Q: What are the two sequences?

A: The target is MntR, a transcriptional regulator from Bacillota: MTINESVENYLETILILSQKSPIVRSIDIATELNFKKSSVSVAMKNLREKEYITMTNEGYIHLTEAGQKIANMVYEKHTFLSGWLENLGVNDKTAAEDACRIEHVISNESFEAIKKYVNKNTRNINL

The starting binder is a nanobody, numbered sequentially along its chain: DVQLVESGGGLVQAGGSLGLSCAASGTLGLILSMGWYRQAPGKQREMVATSFGRDTAVYADSAKGRFTISRDNAKNTVYLQMNSLKPEDTAVYYCNYKQFESLTSLEDYWGQGTQVTVSS

This is the structural model for those sequences.
Amino acid sequence: MTINESVENYLETILILSQKSPIVRSIDIATELNFKKSSVSVAMKNLREKEYITMTNEGYIHLTEAGQKIANMVYEKHTFLSGWLENLGVNDKTAAEDACRIEHVISNESFEAIKKYVNKNTRNINL
Amino acid sequence: DVQLVESGGGLVQAGGSLGLSCAASGTLGLILSMGWYRQAPGKQREMVATSFGRDTAVYADSAKGRFTISRDNAKNTVYLQMNSLKPEDTAVYYCNYKQFESLTSLEDYWGQGTQVTVSS
């Protein structure tokens, strides 16, 4: 697991959890990812040092502007790839799992090229 | 605990236009897709249009060039503009939201449906 893939996975998870609850803590992340709490604690320290998150005295985690940008970019890849694979006939669970695998390793250049191709071929022409 | 409210159905003459909307309320997670399906009597429910990602839309062949899906993310609302309607478009139209329960787990929500009837 690369540092970039780990960072993206944690930030995306924080984004998703923050939509469900106003409070996100390390235990919530550990439960969501099925990781050890000790591993998540180390990861949160690293994200805090990189200024991708802040943490309150109560241990409440918030994305910074920089963290939010990364989380949103990965989330866009996740929703596009999941939706596209489903459109190609892949079942929902497999599509989401494979999207999760692809979104962290695909370059932005390749992702944008795929998106452009798909949008061109599905474009609705109103006349 | 997500509720979908469709509106805009009705009776329209062939060649006419009709706009459908579907608003979501309740506890929303992160949305994978918003879409429209339809079911005519004696037929299976079929996809009409689906919006996913930031700005990607896909259409059934029967809808291409006539129907346009759009959404207002701030209002959690999806729209279907239907132009050049044909009697074959007569069906109950359902909105569908798919949202993530987790990164790899999805949940579907369906509206109750709105009747669209196109008279010849």

Every structure and binding effect here is computed rather than measured.

Q: Where does the nanobody sit?

A: On a mostly helical surface. CDR1 lies against target L15, I16, Q19 and Y75, and CDR2 covers target F80, G83, W84 and N87. CDR3 reaches target H78 and acidic residues including E86 and D92. Changes are always to the binder, and each variant is compared with the baseline, the best design so far.

Q: How would you describe the impact of L30I, F52Y, G53Q and F100I on binding?

A: Strongly negative, most likely. In the baseline, L30 and F100 both pack against target Y75, F52 covers target F80, G83 and W84, and G53 grazes the surface. The variant has no reliable pose, so no single change can be blamed.

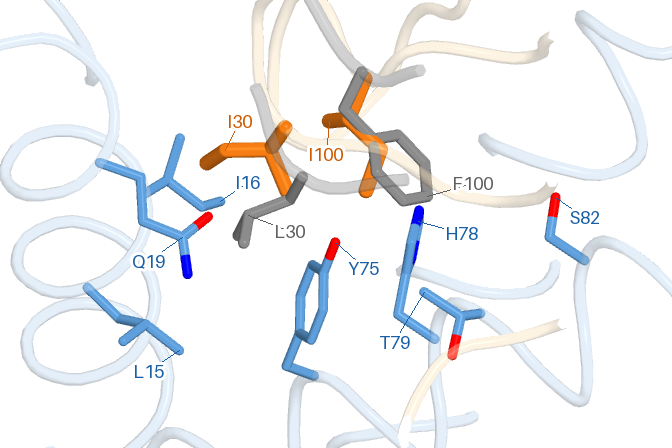
L30I and F100I near target I16, Y75 and H78, with old side chains gray, new ones orange and target residues blue. Here and below, any dashes link polar atoms that lie close in one sampled model; the text goes by what most predictions agree on, which may be fewer bonds.

Q: Say what L28V and I31P do to the interaction.

A: They are predicted to tighten it, and both enter the baseline. CDR1 position 28 still only brushes target Q19. The backbone hydrogen bond to target Y75 shifts from binder I31 to L30, and binder R54 gains packing against target E76. Proline may stiffen the loop helpfully, though its effect isn't isolated.

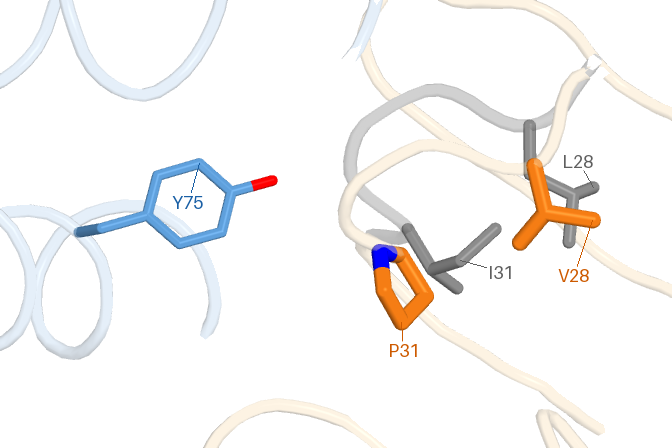
I31P and L28V with target Y75.

Q: Do D55P and Y59K sacrifice binding strength?

A: Yes, a great deal in the prediction. In CDR2, D55 makes a backbone hydrogen bond to target R123, while Y59 skims target T122. The variant's placement is uncertain; proline may distort this turn.

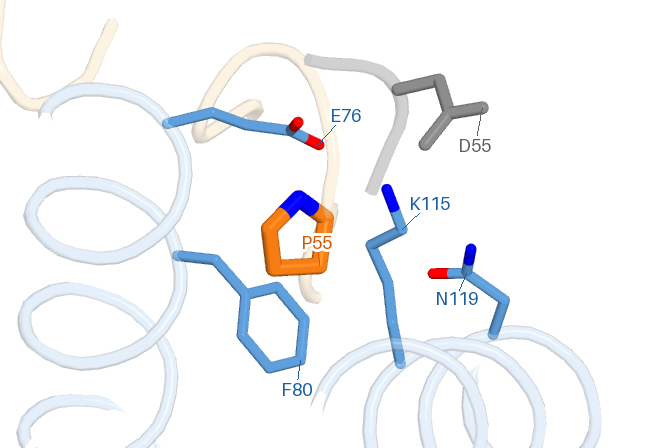
D55P laid onto the earlier design's pose, near target F80, K115 and N119.

Q: How would F52M and V58S change the interaction?

A: They would be expected to weaken it sharply, and no dependable pose emerges. F52 lies over target G83, between F80 and W84, and V58 rests against target N87 and T122. Trading a flat ring for a flexible chain and valine for polar serine plausibly erodes CDR2's packing.

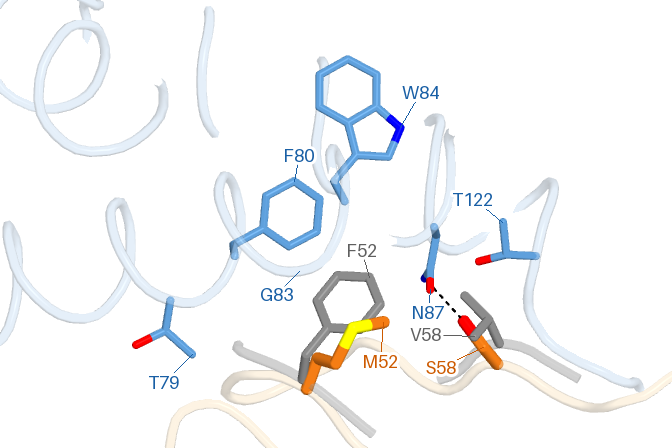
F52M and V58S near target F80, W84, N87 and T122.

Q: Do Y59V and F100Y leave the target bound more firmly than the baseline does?

A: No, less firmly, as modelled. Y59 has little contact to lose, while F100 in CDR3 packs against target Y75 and H78. An added hydroxyl might fit poorly there, but the pose is too uncertain to tell.

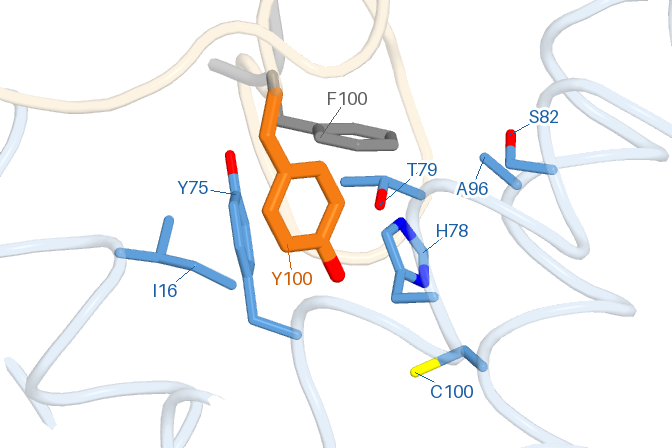
F100Y near target Y75, H78 and T79.

Q: What is the impact of L30G, R54S, K98I and F100R?

A: Very negative for predicted binding, with no trustworthy pose. Glycine removes the leucine contacting target L15, Q19 and Y75, and isoleucine cannot keep K98's salt bridge to target E86. The side chains packing against target E76 (R54) and H78 (F100) change too, so the causes are entangled.

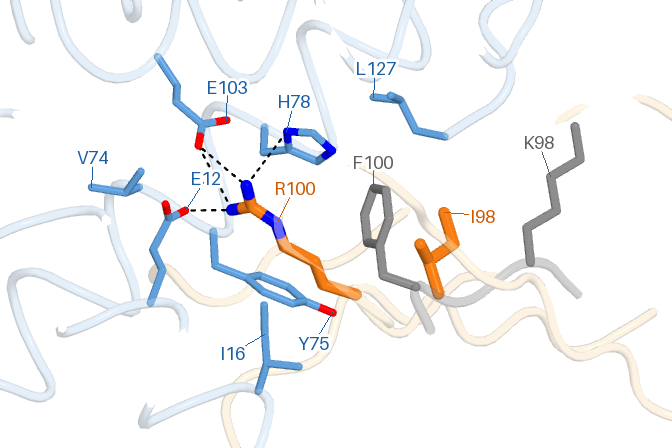
F100R and K98I with target E12, Y75 and H78.

Q: What do G53W and S102T do to the interaction?

A: They loosen it greatly in the model, leaving the pose unresolved. G53 lightly touches target T79 and F80, as S102 does target E32. Glycine may leave room that tryptophan would crowd.

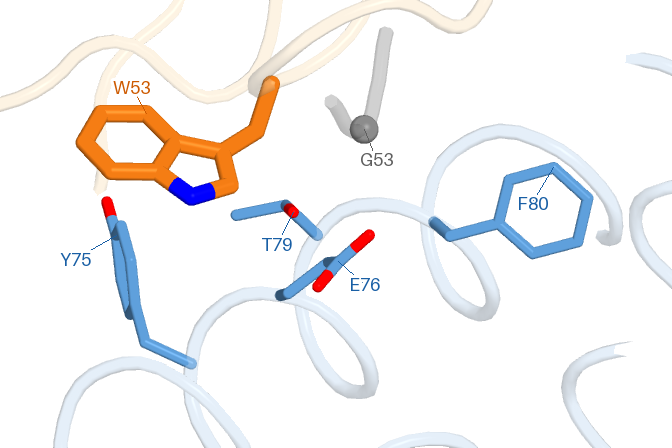
G53W near target E76, T79 and F80.

Q: Do F52V and Y59V cost binding strength?

A: Yes, predicted strength falls. V52 keeps contact with target G83 but loses F80 and W84, while V59 skims target T122 just as tyrosine does. That points to the missing ring at 52, although the changes come together.

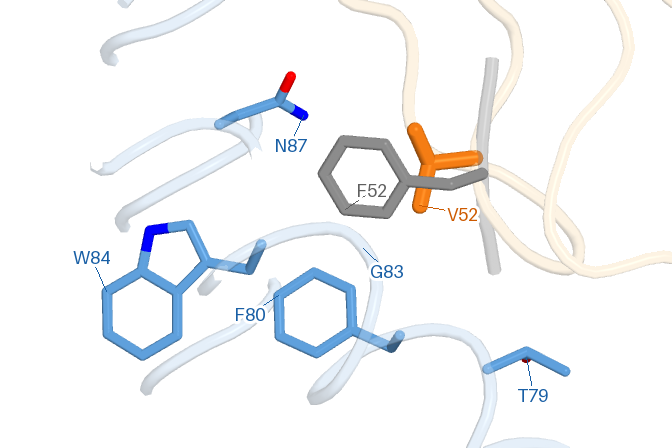
F52V near target F80, G83 and W84.

Q: How would G53L and L103Y affect the interaction?

A: They would likely weaken it. L103 in CDR3 nestles among target E12, I16, H78 and C100, and G53 sits beside target T79 and F80. Both replacements add bulk, so crowding is possible, but there is no reliable pose to show it.

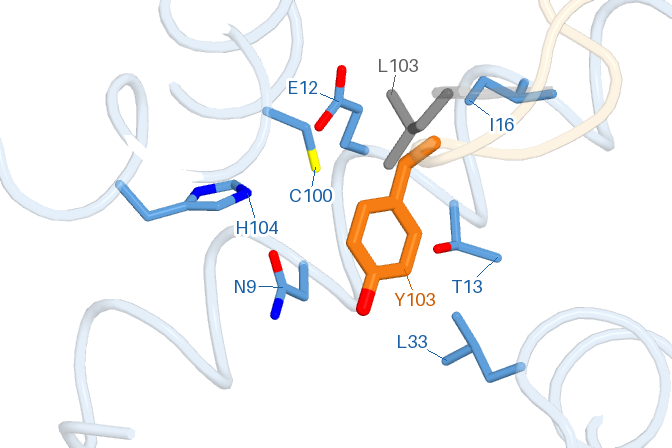
L103Y near target E12, I16 and C100.

Q: Is the target held more firmly with V58Q and K98Y?

A: No, far less firmly by prediction, and the placement is uncertain. Tyrosine gives up K98's charge pairing with target E86, as isoleucine does. Glutamine also puts a longer, polar chain where V58 meets target N87 and T122.

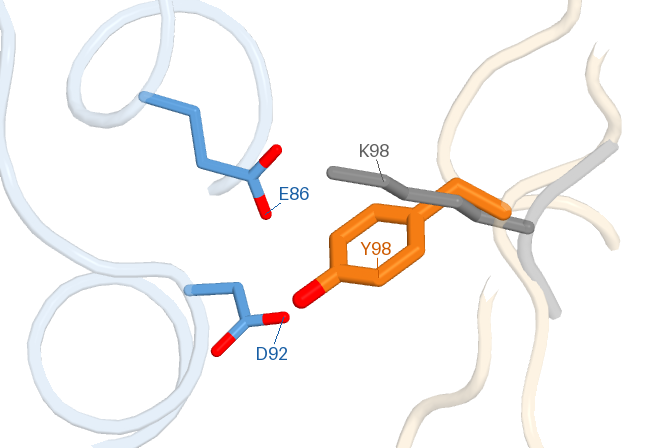
K98Y laid onto the earlier design's pose, near target E86 and D92.

Q: How would you describe the impact of S102N and L103F?

A: Negative, most likely, without a convincing pose. S102 hardly contacts target E32, whereas L103 is well packed by target I16 and C100. Both aromatic replacements at 103 accompany losses, hinting that leucine fits better, though neither comes alone.

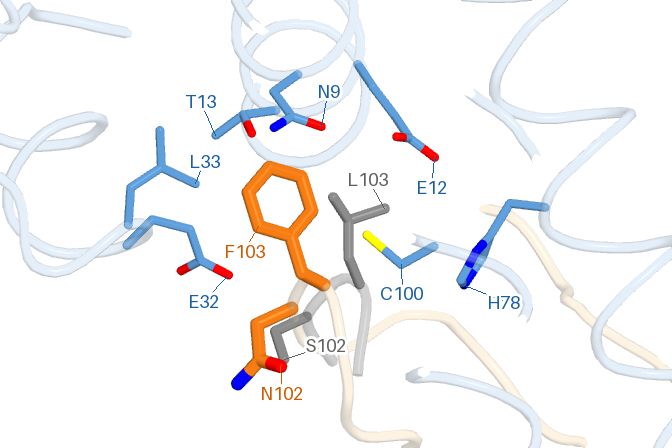
L103F and S102N near target E12, E32 and C100.

Q: Say what L106R does to the interaction.

A: It tightens it greatly in the prediction and joins the baseline. Leucine in this CDR3 position lies against acidic target D92. Arginine instead hydrogen-bonds to target H78 and S82 and packs against H78 and A96. A long, positive hydrogen-bond donor appears to suit this polar, acidic neighborhood. Nearby, binder L103 trades target I16 for N9 and L33.

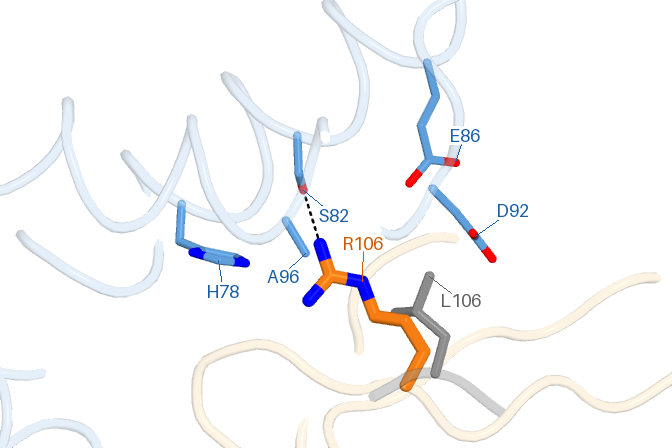
L106R near target H78, S82, D92 and A96.

Q: Do L30E and F100L sacrifice binding strength?

A: Yes, modelled strength drops. E30 keeps target Y75 and gains a backbone hydrogen bond there, but loses L15, I16 and Q19. L100 loses target T79 and the backbone bond to K20. A charge on that largely hydrophobic patch and reduced packing at 100 could both contribute.

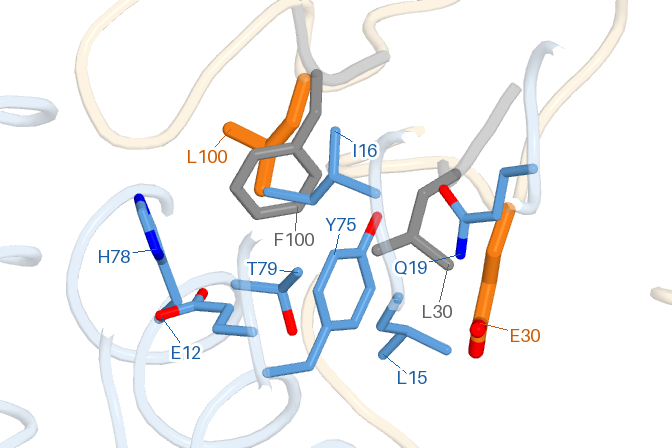
F100L and L30E near target L15, I16, Y75 and T79.

Q: How would Q99E and D108K change the interaction?

A: They would be expected to strengthen it, and both are carried forward. In CDR3, Q99 only grazes target K20, whereas glutamate forms a salt bridge with it. D108 has no lasting contact, whereas lysine pairs with target D92. Matching charges seems to outweigh binder F100's lost backbone bond to target K20.

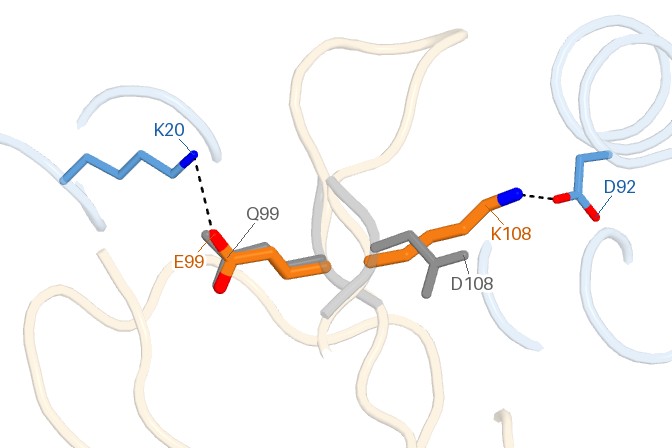
D108K and Q99E with target K20 and D92.

Q: Do F100R and E107K leave the target bound more firmly?

A: No, about as firmly in the model, so the baseline stays. R100 gives up target Y75 and T79 but forms salt bridges with target E12 and E103 and a hydrogen bond to H78. Polar contacts may compensate for lost packing. K107 loses glutamate's faint contact with target K20.

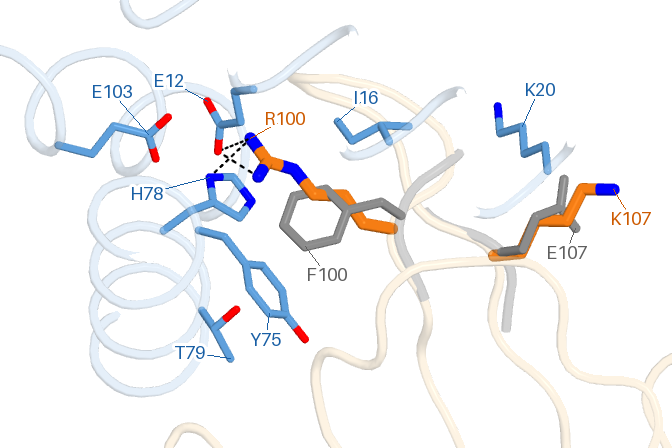
F100R and E107K near target E12, K20, H78 and E103.

Q: What is the impact of V28L, L32I, R54K and E107K?

A: Positive, most likely, and all are kept. L28, the starting residue restored, still brushes target Q19, and I32 packs against target T79 as leucine does. K54 keeps packing against target E76, losing arginine's salt bridge there but also its closeness to positive target K115. K107 has no steady contact. Reduced repulsion might help, but the contacts don't clearly explain the gain.

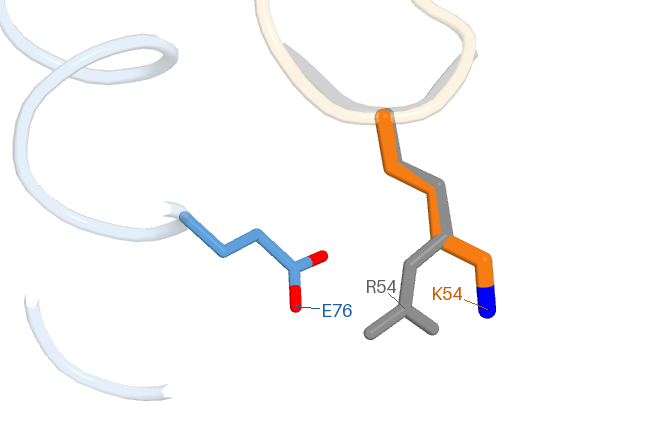
R54K with target E76.

Q: Which design is best overall?

A: That variant, with a confidently modelled interface and far better predicted binding than the start: DVQLVESGGGLVQAGGSLGLSCAASGTLGLPISMGWYRQAPGKQREMVATSFGKDTAVYADSAKGRFTISRDNAKNTVYLQMNSLKPEDTAVYYCNYKEFESLTSRKKYWGQGTQVTVSS

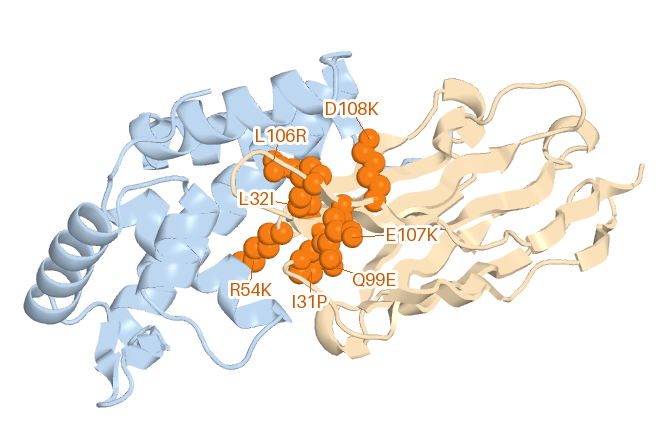
The final complex, with the target pale blue, the binder pale orange and side chains differing from the start as orange spheres.

Q: What does this target want from a binder?

A: The predictions favor hydrophobic packing bordered by matched charges. Binder L30 covers target L15, I16 and Y75, F52 spans target F80 to W84, V58 meets target N87 and T122, and L103 sits by target E12. Position 100 packs well as phenylalanine, though arginine can be tolerated.

The clearest gain is binder R106, reaching target H78. The predictions also favor lysines at 98 and 108 facing target E86 and D92, glutamate at 99 near target K20, and proline at 31.

They lean against bulk at 53, aromatics at 103, proline at 55, and replacing L30, F52, V58 or K98, though each of these warnings rests on variants with several changes.